# Shaping a nanobody against CsgC

The target is the curli assembly protein CsgC from Rhodothermales, possibly a single domain of it: MMRLLVLLGALFACMSSPSSLPSRSAQIHVERGATYVLSAVAEADGPARGAYDIEVRRQGAAGSSVARQSGAFELLDAGTRTLSTQSVSAAPGDHIVVSLTVTWADGQISRDALDETVGDAPAR

The starting nanobody, numbered sequentially like the target, is: EVQLLESGGGLVQAGDSLRLSCAASGRTDSRYSMGWFRQAPGKEREFVAAIAGIDDNTYYADSVKGRFTISRDNAKNTVYLQMNSLKPEDTAIYYCAARRGYLRSLLKREERYLYWGQGTQVTVSS

Predicted structure:
Amino acid sequence: MMRLLVLLGALFACMSSPSSLPSRSAQIHVERGATYVLSAVAEADGPARGAYDIEVRRQGAAGSSVARQSGAFELLDAGTRTLSTQSVSAAPGDHIVVSLTVTWADGQISRDALDETVGDAPAR
Amino acid sequence: EVQLLESGGGLVQAGDSLRLSCAASGRTDSRYSMGWFRQAPGKEREFVAAIAGIDDNTYYADSVKGRFTISRDNAKNTVYLQMNSLKPEDTAIYYCAARRGYLRSLLKREERYLYWGQGTQVTVSS
């Protein structure tokens, strides 16, 4: 995260304050069906670049799996960008754990996570 | 594909209360940000309120602050707009909308919303 300095117009005491508004985010979105379709999404309020790392773990009666994806990305303008999309088996009772980390070029880090059992109400 | 259906509109008197509902079907979850927009006759559509995905922070247009409250019931995949102390100036078609990001600076911008309901009419007579 950049130490943002608010220009106060005063002499040597001028320092930018951090913005009170978040300027970066990352999130996991899920479509729940016979499989879970998981999307990693980055958001910025202007042009930005970064790298992402997502890990999906599934554990169930039929076995377990771990999948990891990473890569660099760029946003040319404010908005969102889907970083990856993957499907994972989702039988009732399976335990699905997802961890998303985005490291932005300006040093900010955005994270999101999902941890749920298939068939239960979705957690935030 | 996200489908949004507004309900709860109607004709009321100035000073009355009304609650709008926006039921989301399809593949939304609580990580989507939800917004309410409105369009009065002869005017451009304007932002009313938003509830951010993930953290449920709420934001309001100045014209409705203190009178309107947005809330979300994640178990029902439904967003509400409680409208109190209604004025004739609140007369409009109210639209529910959804987007995947939750940054505050983008929540008020209608062009950043991907999914839109068909709208519900609210008419406030004096």

Every structure and every effect on binding described here comes from computation, not experiment.

## Step 1: I54Y and G101R

In the starting design, our first baseline, the backbone of CDR2 residue I54 hydrogen-bonds to target R124. G101 in CDR3 just grazes target Q27, E43 and T80. Is the nanobody predicted to be a worse binder after I54Y and G101R?

Yes, far worse, and the baseline stays. The variant has no reliable placement on the target. Arginine may not fit where glycine sits, although the tyrosine could also be responsible.

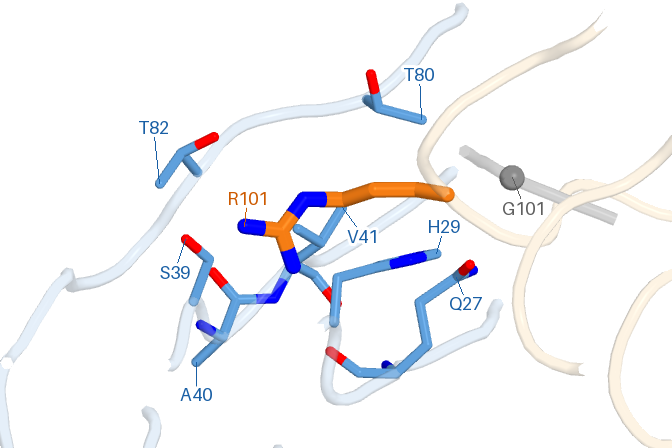
G101R, overlaid on the baseline pose near target Q27, H29 and T80, with the old side chain gray, the new one orange and target residues blue. Here and below, any dashes link polar atoms that lie close in one sampled model; a bond that most other predictions lack is treated as absent in the text.

## Step 2: Y32A, R99M, Y102R and L103A

Y32 in CDR1 rests against target H29. In CDR3, R99 forms a salt bridge with target E43, Y102 lies against target S25 and Q27, and L103 nestles among target P22 to S25 and E43 to D45. The backbones of Y102 and L103 both hydrogen-bond to target E43. Do Y32A, R99M, Y102R and L103A diminish predicted binding?

Yes, greatly, and they are dropped. No convincing complex emerges, perhaps because a charge pair and much of the packing disappear together.

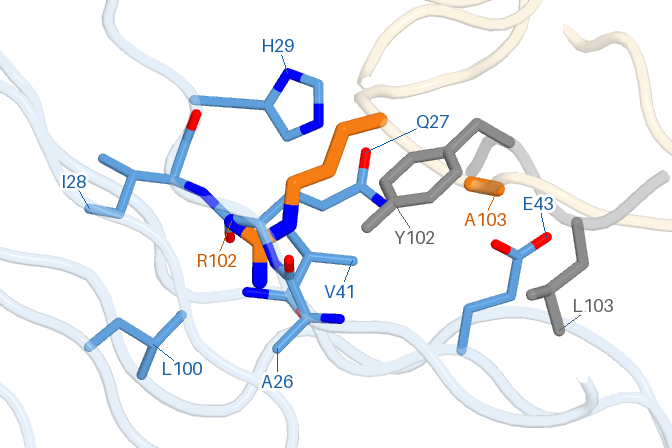
L103A and Y102R, overlaid on the baseline pose near target Q27, H29 and E43.

## Step 3: D29S, D55S, R100D and L106N

D29 pairs with the positive charge of target R32, and D55 brushes target R124. R100 leans on target H29, and L106 on target E43. Are D29S, D55S, R100D and L106N favourable for predicted binding?

No, they are strongly unfavourable, so the baseline stands. The model cannot settle on a binding position. Losing a salt bridge and shortening R100 may contribute, but the effects cannot be separated.

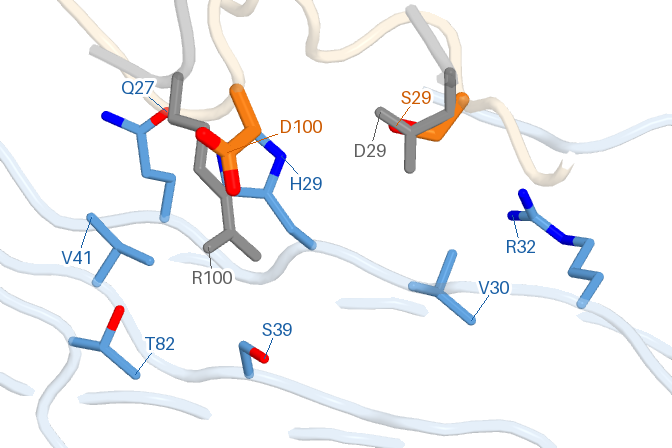
R100D and D29S, overlaid on the baseline pose near target H29 and R32.

## Step 4: R27Y, I54G, D55N and G101L

R27 in CDR1 lies against target E31 and forms a salt bridge with it. I54 and D55 sit by target R124, and G101 by target Q27, E43 and T80. Should we expect a worse binder after R27Y, I54G, D55N and G101L?

Yes, a much worse one, which is set aside. Its docking is uncertain. Tyrosine cannot supply the charge of R27, and leucine may crowd position 101.

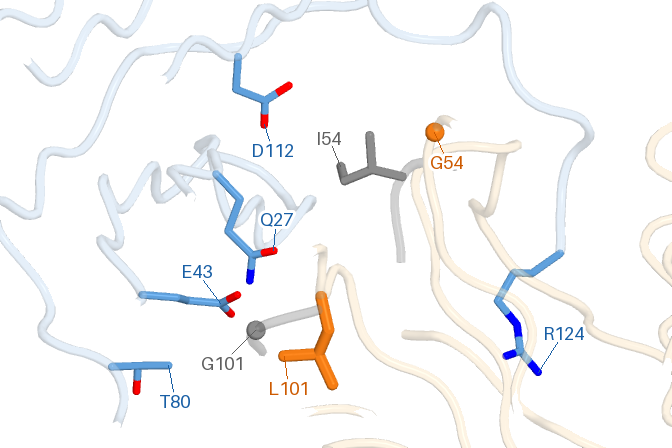
G101L and I54G, with target Q27, E43, T80 and R124.

## Step 5: R27H, D55E, R99H and G101Y

R27 and R99 balance the charges of target E31 and E43, while D55 and G101 touch the target only lightly. Is modelled binding diminished with R27H, D55E, R99H and G101Y?

Yes, severely, and none is kept. There is no dependable structure to inspect. Histidine is shorter than arginine and mostly uncharged at neutral pH, so it probably sustains neither salt bridge.

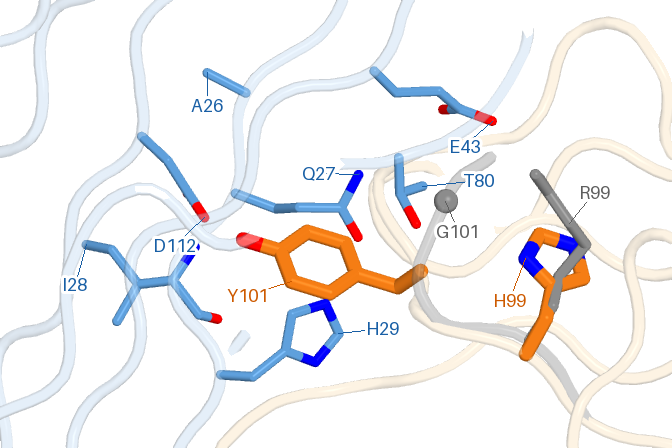
G101Y and R99H, overlaid on the baseline pose near target Q27, E43 and T80.

## Step 6: I54S and Y102K

I54 holds target R124 through its backbone. Y102 covers target S25 and Q27, with a backbone hydrogen bond to target E43. Are I54S and Y102K favourable for predicted binding?

Yes, and this variant becomes the baseline. K102 keeps the contact with target S25 and the bond to target E43, while S54 only skims target Q27. Binder S30, S54 and D56 lose their hold on target R124, but the backbone of R31 gains a hydrogen bond to target Q27. Slimmer side chains may let the loops settle against that strand, though neither replacement can be credited alone.

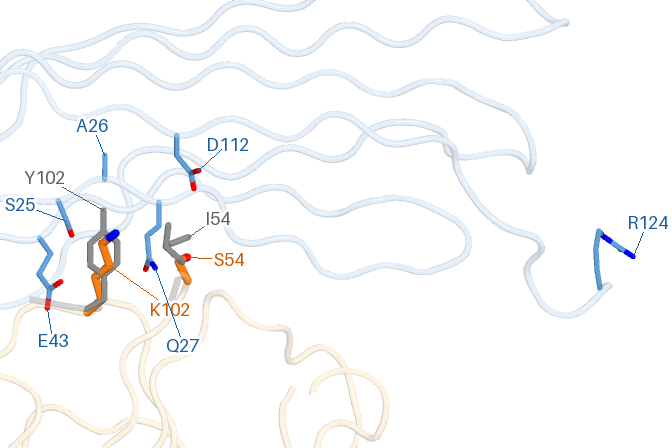
Y102K and I54S, with target S25, Q27, E43 and R124.

## Step 7: R31N, G53S, R100E and E110P

R31 hydrogen-bonds to target Q27, I28 and A113 and forms a salt bridge with target D112, but sits near the like charge of target R32. R100 lies against target H29, while G53 and E110 make no lasting contact. Is the predicted binder worse after R31N, G53S, R100E and E110P?

No, it is predicted to bind better, and all four join the baseline. N31 keeps the backbone bond to target Q27, fits against target H29 and V30, and hydrogen-bonds to the latter's backbone. S53 gains a hydrogen bond to target Q27 as G101 loses one, and S30 re-engages target R124. E100 makes only glancing contact, and P110 none that persists.

A short, neutral amide suits a strand's exposed backbone and avoids repulsion from target R32. That may outweigh the lost salt bridge, but the gain belongs to the whole set.

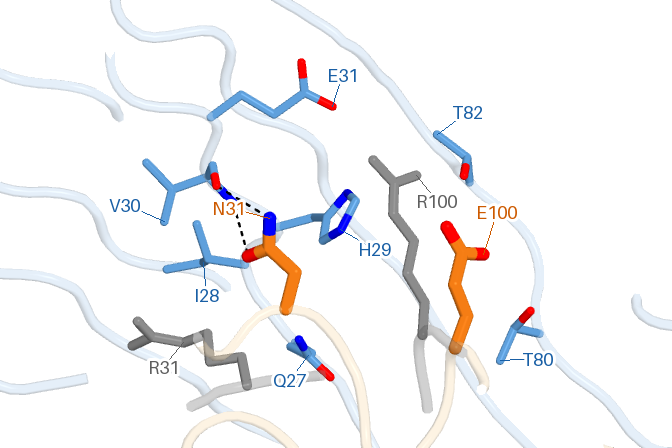
R31N and R100E, with target Q27, H29, V30 and T80.

## Step 8: Y32W, S54L, E100R and R104S

Y32 now has no lasting contact. S54 skims target Q27, D112 and R124, E100 skims target H29, E43 and T80, and R104 rests on target L21. Do Y32W, S54L, E100R and R104S diminish predicted binding?

Yes, sharply, so they are discarded. The nanobody finds no clear seat. Added bulk at 32 and 54 may disturb the loops, and serine probably cannot reach target L21.

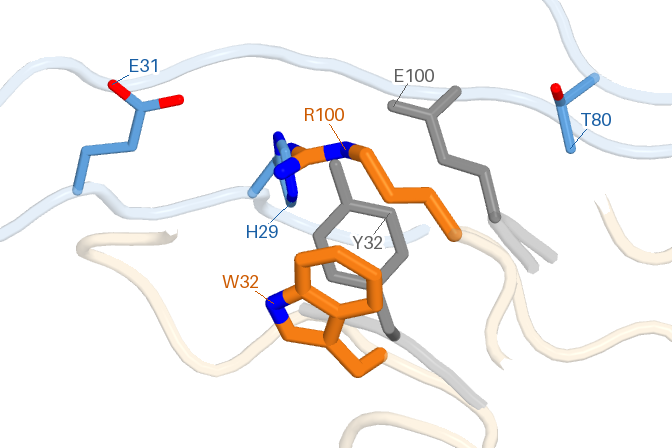
E100R and Y32W, overlaid on the baseline pose near target H29, E31 and T80.

## Step 9: S54G, E100R, K102G and P110E

S54 and E100 touch the target lightly, and P110 has no stable contact. K102 lies along target S25 and bonds to target E43 through its backbone. Are S54G, E100R, K102G and P110E favourable for computed binding?

No, they are very unfavourable, and the baseline holds. R100 lies against target H29 and hydrogen-bonds to it, and S53 gains a backbone bond to target Q27. However, N31 loses its bond to target Q27, and both G102 and L103 lose target S25. The glycines may leave the loops too loose for the new bonds to compensate.

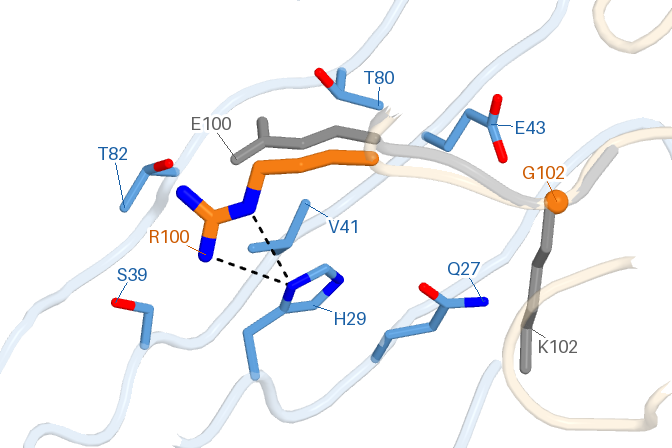
E100R and K102G, with target Q27, H29 and E43.

## Step 10: S54T and L103F

S54 sits lightly by target Q27, D112 and R124, while L103 fills the niche between target P22 to S25 and E43 to D45. Do S54T and L103F make a worse binder in the model?

Yes, far worse, and neither stays. The complex is too uncertain to read. Threonine adds only a methyl group, so the likelier problem is a rigid ring in a space that suits leucine.

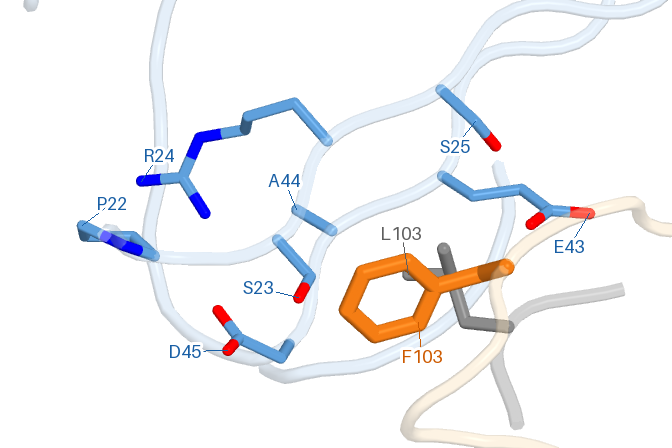
L103F, with target P22 to S25 and E43 to D45.

## Step 11: D29G, N31D, R99Q and K102T

D29 no longer has a lasting partner. N31 follows the target strand at Q27, H29 and V30, R99 pairs with target E43, and K102 contacts target S25 and E43. Is predicted binding diminished by D29G, N31D, R99Q and K102T?

Yes, by a wide margin, leaving the baseline unchanged. No trustworthy arrangement appears. Aspartate lacks asparagine's side-chain donor for bonding to the target backbone, and glutamine cannot form a salt bridge, so either could matter.

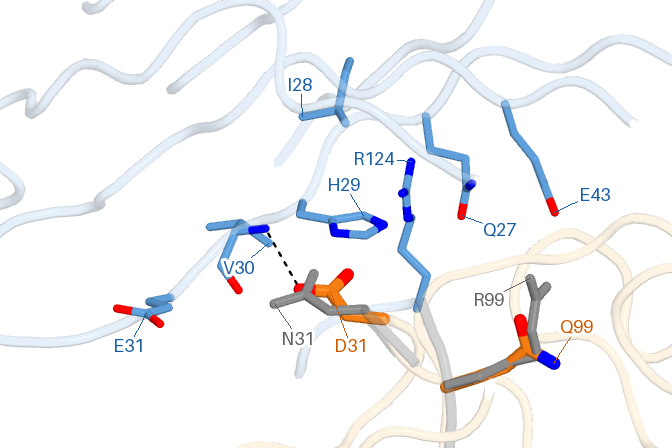
N31D and R99Q, with target Q27, H29, V30 and E43.

## Step 12: R27L, K102R, L103A and R112K

R27 pairs with target E31, K102 and L103 grip the region around target S25 and E43, and R112 hydrogen-bonds to the backbone of target A78. Are R27L, K102R, L103A and R112K favourable for modelled binding?

No, they are highly unfavourable and are left behind. The binding position is unresolved. The lysine and arginine exchanges preserve charge, so suspicion falls more on the emptied leucine niche and the neutralised position 27.

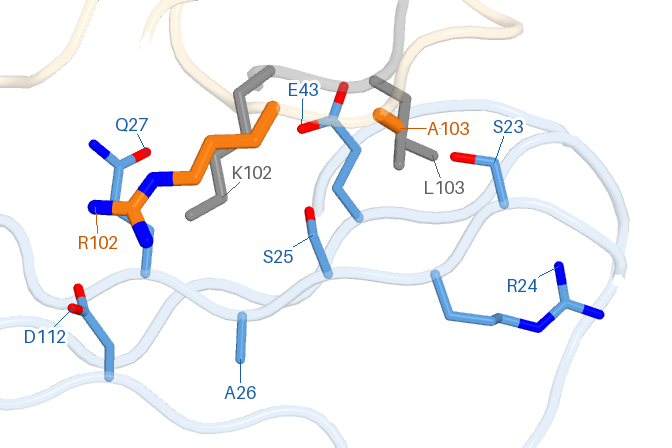
L103A and K102R, with target S23 to Q27 and E43.

## Step 13: D29G, S54T, E100K and K102R

D29 makes no stable contact, S54 and E100 make faint ones, and K102 meets target S25 and E43. Is the nanobody expected to bind worse after D29G, S54T, E100K and K102R?

No, it is predicted to bind about the same, and the baseline is retained. T54 rests on target R124 and K100 on target H29. R102 keeps the backbone bond to target E43, lies against target Q27 and hydrogen-bonds to the backbone of target A26.

These gains apparently offset losses in CDR1, where R27 gives up its salt bridge and S30 and N31 lose bonds to target R124 and Q27. That S54T and K102R are tolerated here points toward their companions in steps 10 and 12.

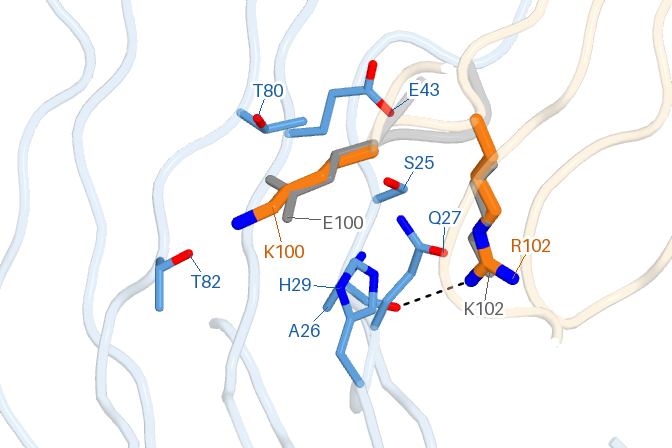
K102R and E100K, with target A26, Q27, H29 and E43.

## Step 14: G101D and R104A

G101 grazes target E43 and T80, and R104 lies against target L21. Do G101D and R104A diminish computed binding?

Yes, heavily, and both are dropped. The model offers no credible complex. Aspartate brings bulk and negative charge close to target E43, while alanine probably falls short of target L21.

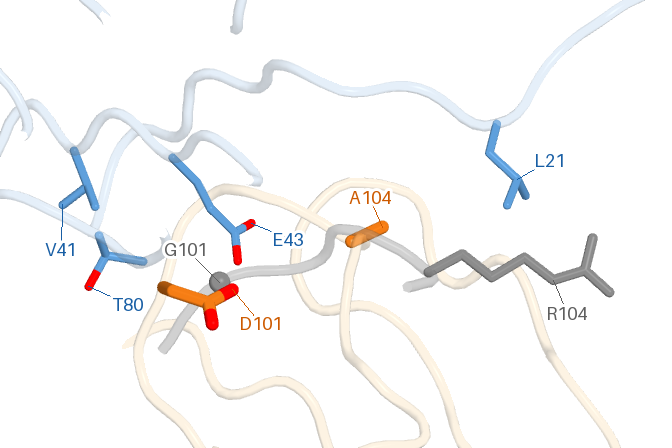
R104A and G101D, overlaid on the baseline pose near target L21, E43 and T80.

## Step 15: R27Q and L103R

R27 pairs with target E31, and L103 is enclosed by target P22 to S25 and E43 to D45. Are R27Q and L103R favourable for predicted binding?

No, they are deeply unfavourable, and the baseline remains. Placement on the target is doubtful. Despite the acids nearby, the niche may need a compact, nonpolar occupant, though the lost charge at 27 clouds that reading.

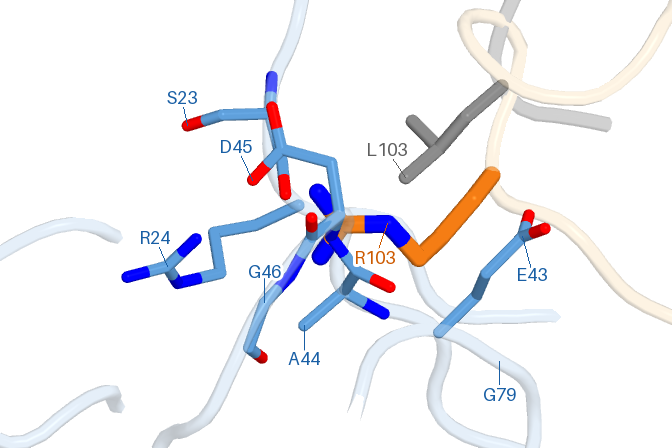
L103R, overlaid on the baseline pose near target S23, R24, E43 and D45.

## Step 16: S54G and K102G

S54 brushes target Q27, D112 and R124, while K102 lies along target S25 and bonds to target E43. Is the modelled binder worse after S54G and K102G?

Yes, much worse, so they are not adopted. G102 keeps its backbone bond but loses target S25, and G54 still skims target Q27. S53 gains a backbone bond to target Q27, while N31 and S30 lose bonds to target Q27 and R124. This pair is enough for a loss like that of step 9, probably through reduced packing and floppier loops.

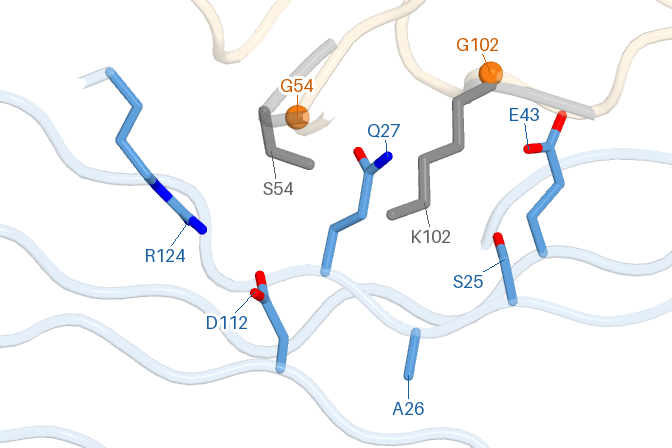
K102G and S54G, with target S25, Q27, E43 and R124.

## Step 17: Y32W, R104D, S105N and L106Y

Y32 has no persistent contact, and R104 rests on target L21. S105 grazes target D45, and L106 grazes target E43, A44, A78 and G79. Is predicted binding diminished with Y32W, R104D, S105N and L106Y?

Yes, drastically, and the baseline continues. No well-defined complex forms. Aspartate is a poor partner for a leucine, and the larger residues may crowd the loops.

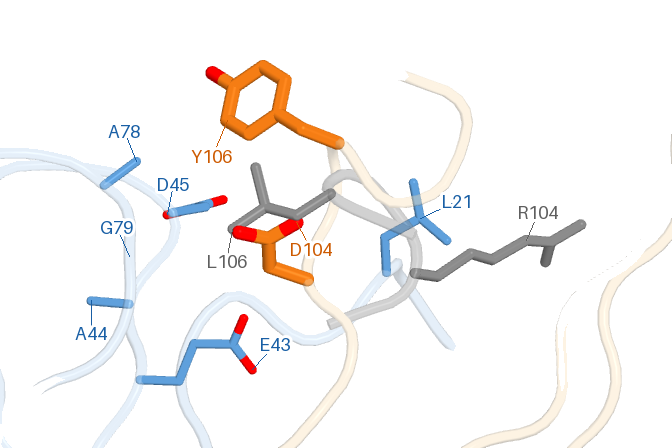
L106Y and R104D, overlaid on the baseline pose near target L21, D45 and A78.

## Step 18: R27Q, E100T, L106V and R112N

R27 pairs with target E31, and R112 reaches the backbone of target A78. E100 and L106 make light contacts around target E43. Are R27Q, E100T, L106V and R112N favourable for computed binding?

No, they are very unfavourable and are discarded. The model gives no firm placement. Shorter, neutral amides may be unable to replace the arginines' reach and charge.

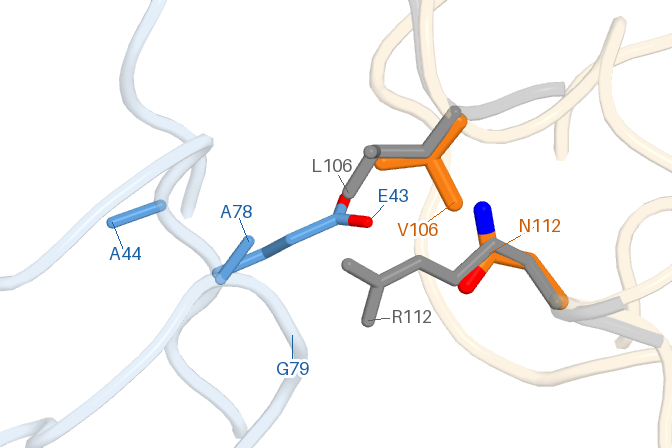
L106V and R112N, with target E43, A44, A78 and G79.

## The resulting design and what CsgC wants

The best design comes from step 7 and carries R31N, G53S, I54S, R100E, Y102K and E110P. It is predicted to bind far better than the start, with a confidently modelled interface.

Its sequence is: EVQLLESGGGLVQAGDSLRLSCAASGRTDSNYSMGWFRQAPGKEREFVAAIASSDDNTYYADSVKGRFTISRDNAKNTVYLQMNSLKPEDTAIYYCAAREGKLRSLLKRPERYLYWGQGTQVTVSS

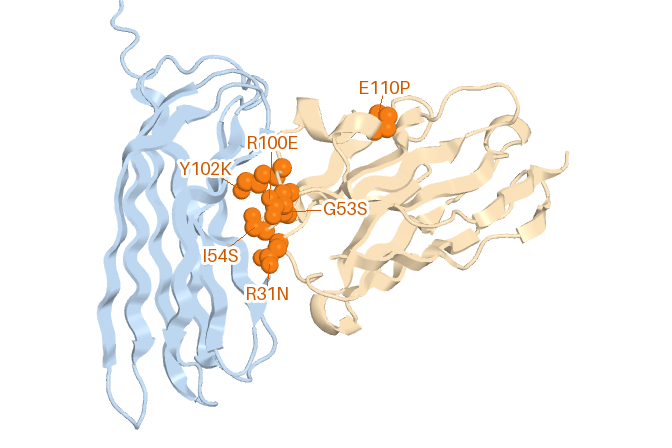
The whole final complex, with the target pale blue, the nanobody pale orange and side chains that differ from the start as orange spheres.

Because replacements always come in groups, preferences at single positions are inferences. In CDR3, the predictions favour leucine at 103, filling the niche between target P22 to S25 and E43 to D45. Beside it, they favour a long side chain at 102, lysine or arginine, with both backbones bonded to target E43. They also favour glycine at 101 and arginines at 99, 104 and 112, facing target E43, L21 and A78 respectively.

Along the target strand from Q27 to E31, the predictions favour compact, neutral hydrogen-bonding residues, N31 and S53, with S30 reaching target R124. Arginine at 27 is favoured too, although its salt bridge to target E31 can be traded for other contacts. Position 54 suits serine or threonine, and position 100 accepts either charge in the right company.

The predictions argue against any side chain at 101, swapping out L103, removing the interface arginines listed above, or putting glycine at both 54 and 102. Across this surface, they favour a close fit and bonds to the backbone over added bulk or simply more salt bridges.